The starting design is a 67-residue minibinder against a 2EXR domain-containing protein from the Alternaria alternata complex. It lays an opening loop, a strand and two helices across the target.

Target: MSEITHKNRLTSPLLRLPAEIRNAIYNYIGTYTTIKVDVWTQQATASHGKTLRLKFQLPALLATCKQVRHEATTLLCKLSTVDTDAIAAFGWLHSDCDHAFCALVTCVRVPRDFAVSIARGARARAFRSEDFAYSTVSLPSLDKIIVKGRTMSMRDGIRAALRRWARNKALEVVFEE

Starting design: SFIDKIENGELFIDLDLDKYIKNLKKYIRYLKRAERDLEESGKDPDALSDIQRVKRKKQKFLKYLES

Modelled complex:
Amino acid sequence: MSEITHKNRLTSPLLRLPAEIRNAIYNYIGTYTTIKVDVWTQQATASHGKTLRLKFQLPALLATCKQVRHEATTLLCKLSTVDTDAIAAFGWLHSDCDHAFCALVTCVRVPRDFAVSIARGARARAFRSEDFAYSTVSLPSLDKIIVKGRTMSMRDGIRAALRRWARNKALEVVFEE
Amino acid sequence: SFIDKIENGELFIDLDLDKYIKNLKKYIRYLKRAERDLEESGKDPDALSDIQRVKRKKQKFLKYLES
Repeated sequence: MSEITHKNRLTSPLLRLPAEIRNAIYNYIGTYTTIKVDVWTQQATASHGKTLRLKFQLPALLATCKQVRHEATTLLCKLSTVDTDAIAAFGWLHSDCDHAFCALVTCVRVPRDFAVSIARGARARAFRSEDFAYSTVSLPSLDKIIVKGRTMSMRDGIRAALRRWARNKALEVVFEE
Repeated sequence: SFIDKIENGELFIDLDLDKYIKNLKKYIRYLKRAERDLEESGKDPDALSDIQRVKRKKQKFLKYLES
């Protein structure tokens, strides 16, 4: 009697499939998913006043059960586009944080103001030494940036600036709209 | 290990507040330079408007963080 109990609990239709089929499903889902990033703050209660965190909203599949989460998270993070707003992009993409999650990220979608600011800030009339804030990018697997919002001018300059910023001459840069 | 920290489909990564503020001030400097350059060129008024709007948002957020 009791020997049968847990197998029925653990055998969802997805989990009964061979691993190769499950991975094919995860690949398909990941191609169409977006991970949203927001800056999360908490009210001051201590001497510093605020705590700051990045909040990543992951694909809903990862909220279903622990086995699916452990099996699919790495692949979905590699395949999904991480979509940032202006404030979160700054907190994340200018930090030197070395997190296992960040190492999986291959594609980010950034606001136009971020892209323009990198291109124009680095090309300011002032000194252009290595002291300029080309921040070290803590995304070692990054190979694609999508610039969201209409970008009517400066596309070649922005592309070159993002490639320098990411230290990747082969970085794919896509302009929406 | 970070996978076990995913709760309700969300992952949090801590930011250093002082480092964030330092970098935010630097980014506001970049926005000011971009604004000046776009004002002088006059070639892309939509980009200028967007830069000015975002600059104001980040200055307000900086004031909030330092309050």

The binder's F2 and I3 rest on target helices, and its strand pairs with the target's L52 to F56. Its first helix covers the target's F90 and reaches R120, while its second passes R112 and D113. All structures and outcomes here are computational predictions, and no effect on binding has been measured by experiment. Each candidate makes substitutions in the binder, starting from the running best.

What follows from S41->E and D50->A? S41 has no steady partner; D50 forms a salt bridge with the target's R112 but sits near its like-charged D113. This candidate is more likely to bind, by the model, and becomes the running best. E41 bridges to the target's R120, and A50 packs on its D113 and V116. The added charge pair, relief of repulsion, or both may explain the gain.

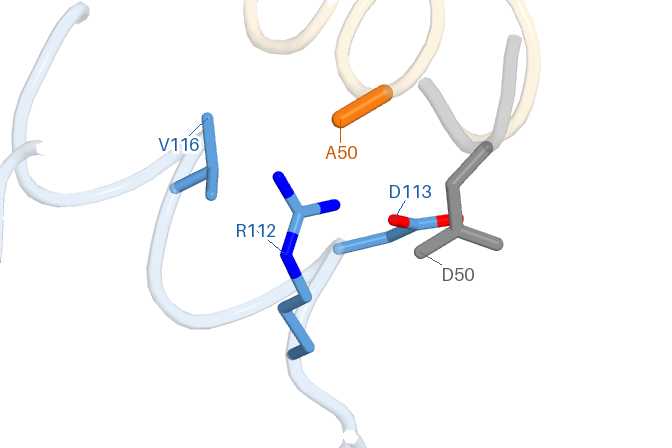
D50->A near the target's R112, D113 and V116, with the old side chain gray, the new one orange and target residues blue. The close-ups each come from a single predicted structure, whose polar contacts are dashed; some don't hold up in repeat predictions, and the text doesn't count them.

How do I3->V, Y20->L, I51->M and Y64->S fare? On the target, I3 touches R69, H70 and T73, Y20 touches L52 and G91, I51 touches S117, and Y64 contacts T41 and K50. The set is predicted to be very damaging and is dropped. V3 and L20 keep their partners and M51 shifts to the target's R120, but S64 holds nothing. Losing that ring's packing is one plausible cause.

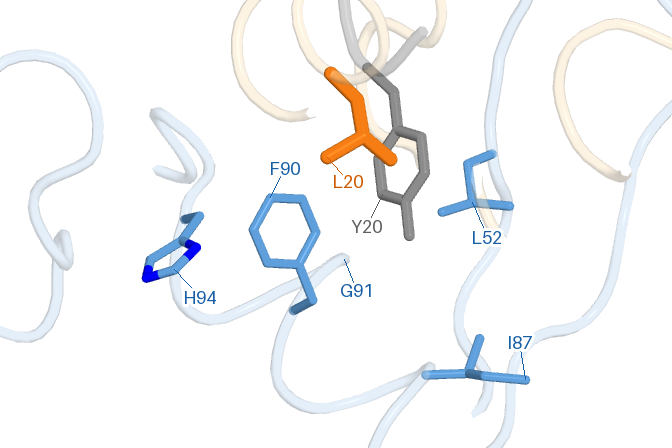
Y20->L beside the target's L52, F90 and G91.

What about D4->E, Y30->M, E41->Y and R53->K? The old residues contact the target's H70, F127, R120 and D113, respectively. By the model, this candidate is less likely to bind, so the running best stays. The binder shifts, and M30 settles around the target's S117 and G121. E4, Y41 and K53 find no steady partners, suggesting that lost polar contacts are costly.

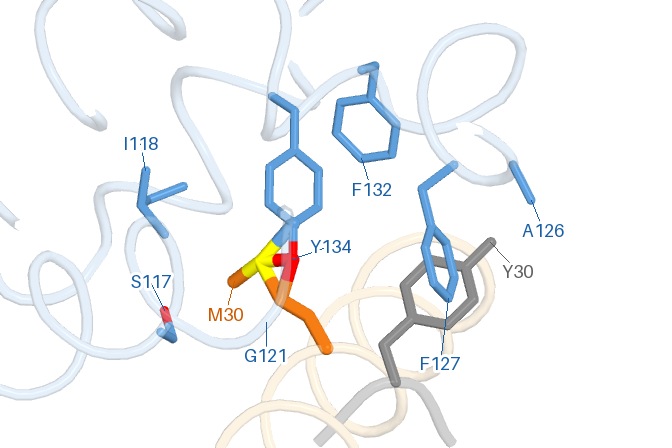
Y30->M among the target's S117, I118, G121 and Y134.

Suppose L15->F joins Y20->F? L15 packs along the target's L52, R53 and L54, and Y20 on its L52 and G91. The prediction is that the pair is damaging, and neither is kept. F15 trades the target's R53 for S95, while F20 adds its F90. A bulky ring at position 15 may sit less well against the strand.

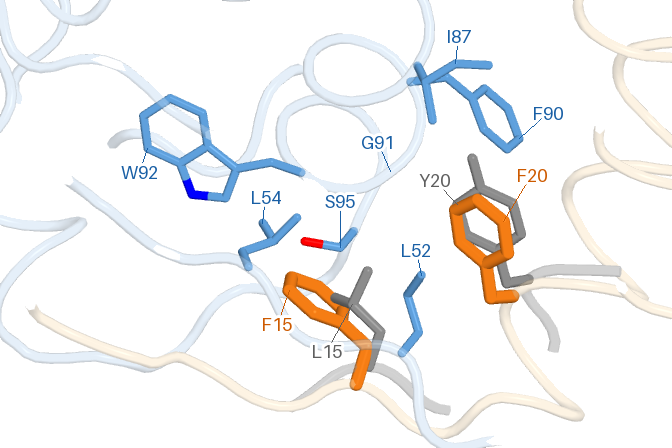
L15->F and Y20->F near the target's L52, L54, F90 and S95.

What comes of A34->I, D46->E, V54->S and K58->H? On the target, A34 grazes R120, D46 bridges to R112 and V54 packs on D113; the binder's K58 has no steady partner. Together they are predicted to be advantageous, giving a new running best. I34 packs on the target's S117 and R120, E46 keeps the bridge, and S54 hydrogen-bonds to D113. H58 bonds to the backbone of the target's A86 and packs on I87 and F90. Fuller contact along both helices probably helps, though no substitution can be credited alone.

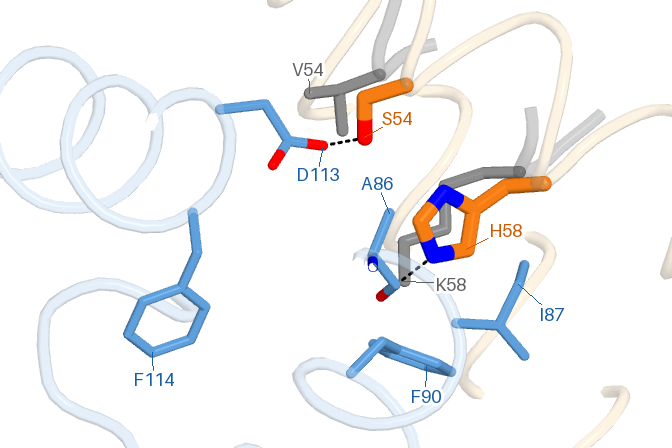
K58->H and V54->S facing the target's A86, I87, F90 and D113.

Where do F12->M, L15->Y, Y27->H and L65->N lead? F12 covers the target's W40, R53 and K55, L15 lines its strand, and L65 only brushes the surface. Y27 packs on the target's F90, H94 and F132 and bonds to S117. The model makes this candidate less likely to bind, and it is set aside. Y15, H27 and N65 form new hydrogen bonds, but M12 loses the target's W40, Y15 its R53, and H27 its H94, F132 and S117. The new bonds apparently cannot compensate.

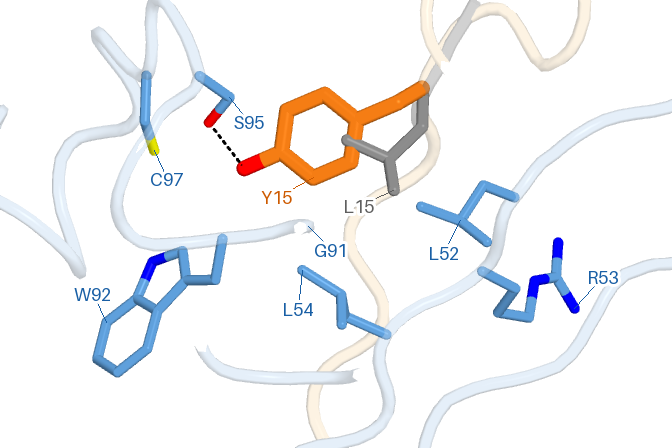
L15->Y by the target's L52, R53, L54 and S95.

What happens with Y30->F and Y64->F? The tyrosines hydrogen-bond to the target's S117 backbone and T41, respectively, and pack nearby. Both together are predicted to be tolerated, with no gain, so the running best stands. The bonds vanish but both rings stay packed, suggesting that the hydroxyls are dispensable.

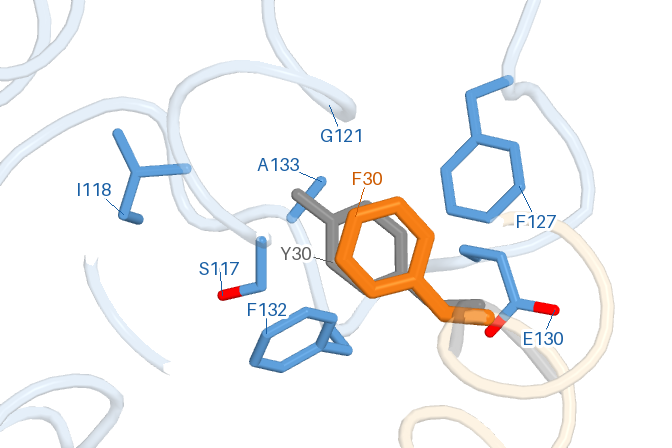
Y30->F beside the target's S117, G121, F127 and F132.

And I34->V with L38->V? Both old residues pack on the target's R120, and I34 also reaches S117. Binding is less likely, by the model, and the pair is discarded. The valines still touch R120, but V34 no longer reaches S117, and the binder's S54 loses its bond to the target's D113. Shorter side chains may loosen this patch.

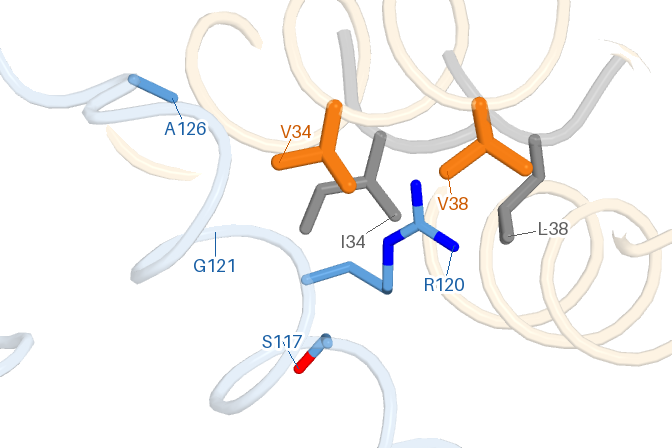
I34->V and L38->V near the target's S117 and R120.

How does the binder take G9->A and F12->Y? G9 pairs with the backbone of the target's L58, and F12 covers its W40, R53 and K55. This candidate is about as likely to bind, by the model, and is not adopted. A9 adds a backbone bond to the target's Q57, and Y12 keeps the same partners. Both sites seem to have a little spare room.

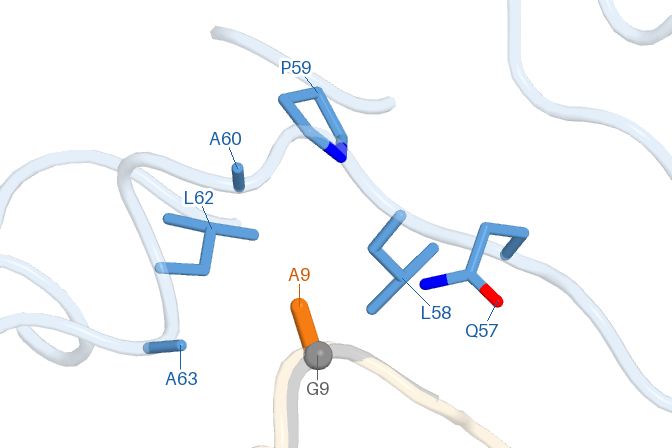
G9->A next to the target's Q57 and L58.

What do F2->A, D4->A, E41->L and I51->Y do? On the target, F2 nestles among T73, H99, A100, F101 and L104, and D4 bonds to H70. E41 bridges to the target's R120 and R123, and I51 packs on its V116 and S117. The combination is predicted to be damaging and goes no further. Y51 gains hydrogen bonds to the target backbone, but A2, A4 and L41 make little or no contact. The emptied hydrophobic site and lost polar contacts probably outweigh those bonds.

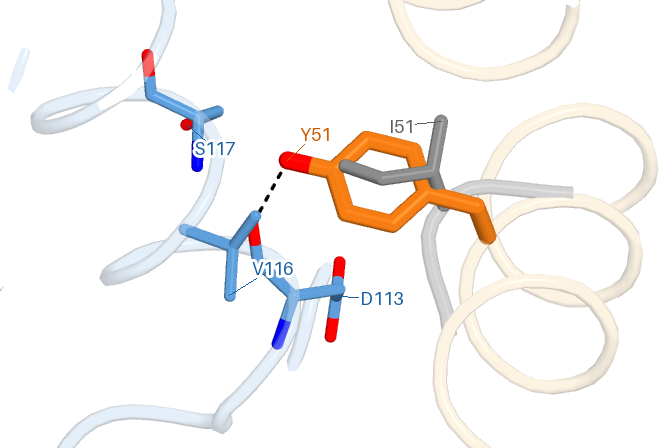
I51->Y against the target's D113, V116 and S117.

What if D14->G, L24->Q, Y30->F and L65->R come together? D14 bridges to the target's R53, L24 packs on its F90, Y30 bonds to its S117, and L65 makes only glancing contact. The result is less likely to bind, by the model, and is not kept. G14 loses the bridge, Q24 puts a polar group against F90, and R65 approaches the target's like-charged K50. Y30->F was tolerated earlier, so these three are the likelier causes.

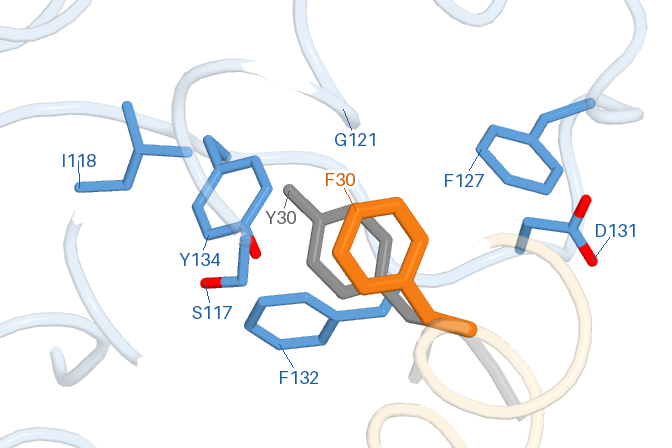
Y30->F among the target's S117, G121, F127, F132 and Y134.

How about E10->W and L11->I? E10 bridges to the target's K55, while L11 pairs with its F56 and packs on H99 and F101. Predicted to be tolerated, the pair leaves the running best unchanged. W10 lies along the target's K55 to Q57, and I11 preserves the backbone pairing. New packing may offset the lost bridge.

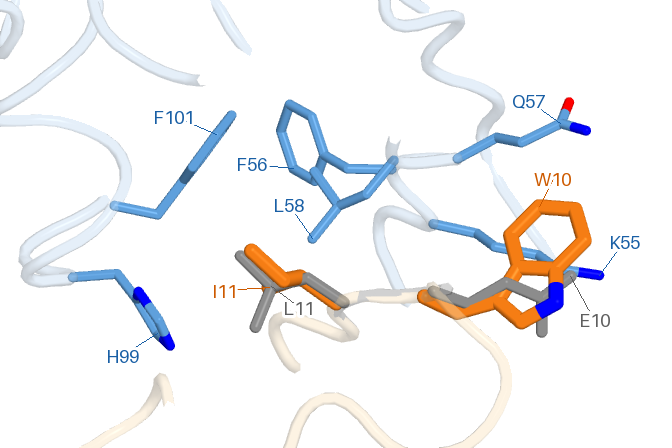
L11->I and E10->W along the target's K55, F56, Q57 and L58.

What results from S1->N, F12->E, Y20->T and N23->K? S1 has no steady partner, and N23 hardly any. F12 covers the target's W40, R53 and K55, and Y20 its L52, F90 and G91. By the model, binding is neither more nor less likely, so nothing carries forward. T20 retains only the target's L52, but E12 bridges to its R53 and K55, and K23 to its D96. Complementary charges may make up for the missing rings.

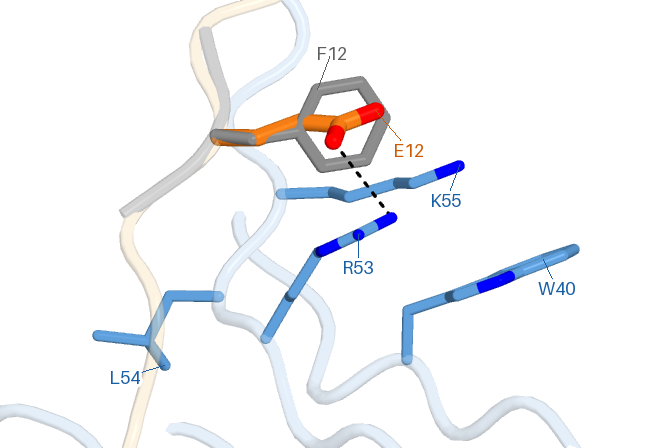
F12->E facing the target's W40, R53 and K55.

How do I6->L, L15->E, Y30->R and L38->K play out? On the target, I6 touches L58 and R69, L15 lines the strand, Y30 packs on S117, G121 and F132, and L38 rests on R120. The model predicts that the set is damaging, and the running best remains. L6 keeps its partners and R30 bridges to the target's D131, but E15 loses its R53 and K38 leaves R120. Charges seem poor replacements for this packing.

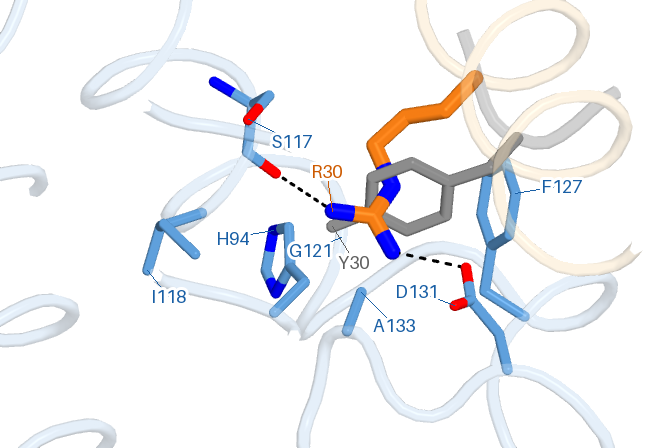
Y30->R near the target's S117, F127 and D131.

What is the effect of F12->L, L24->R, K26->I and Y27->M? F12 covers the target's W40, R53 and K55, while L24, K26 and Y27 share its F90 and F132 patch. This candidate is far less likely to bind, by the model, and is dropped. L12 loses the target's W40, I26 its F132, and M27 its H94 and S117, while R24 brings a charge against F90. Disrupting that aromatic patch is a likely contributor.

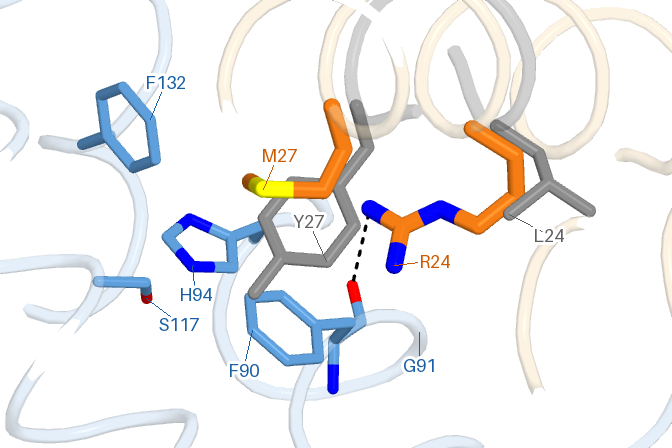
Y27->M and L24->R by the target's F90, H94, S117 and F132.

What about I34->A, E41->S, A50->D and S54->L? I34 and E41 engage the target's R120, and A50 and S54 its D113. These substitutions are predicted to be tolerated but are not retained. A34 and S41 largely let go of R120, L54 packs on D113, and D50 bridges to the target's R112. The binder's K57 also gains a bridge to D113, so gains on the second helix may balance losses on the first.

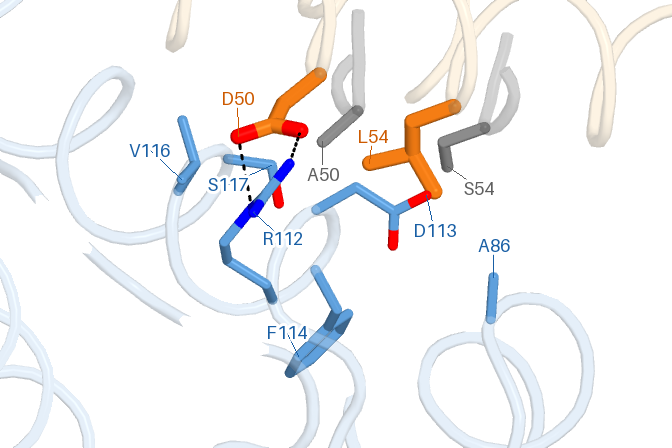
A50->D and S54->L near the target's R112, D113 and V116.

The best design overall carries A34->I, S41->E, D46->E, D50->A, V54->S and K58->H. By the model, it is far more likely to bind than the start, and its interface is predicted with confidence.

Final design: SFIDKIENGELFIDLDLDKYIKNLKKYIRYLKRIERDLEEEGKDPEALSAIQRSKRKHQKFLKYLES

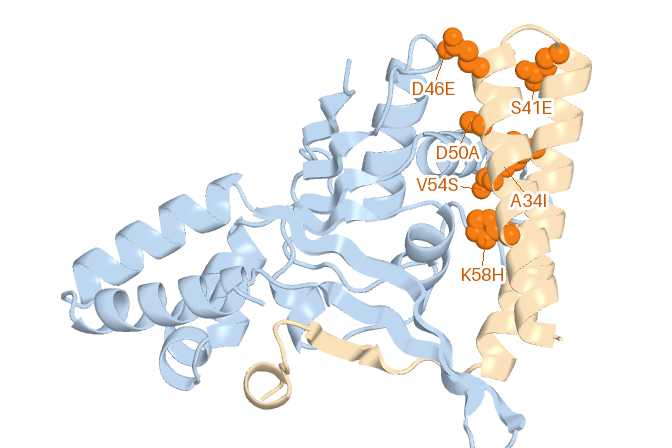
The final complex, with the target pale blue, the binder pale orange and side chains that differ from the start as orange spheres.

The predictions favor a binder strand paired with the target's L52 to F56, with leucine at binder position 15 and a large hydrophobic residue like F2 against the target's F101 and L104. They favor the binder's L24 and Y27 over the target's F90, and aromatic rings at binder positions 30 and 64, with or without hydroxyls. Binder position 12 accepts an aromatic ring or, alongside other changes, an acid.

Along the helices, the favored combination places the binder's I34, L38 and E41 around the target's R120, its E46 by R112, its S54 by D113 and its H58 by A86, although the mixed substitutions leave individual contributions uncertain. The predictions argue against stripping away packed side chains without compensation, putting polar or charged groups at binder positions 15, 24 and 38, and bringing a positive charge near the target's K50.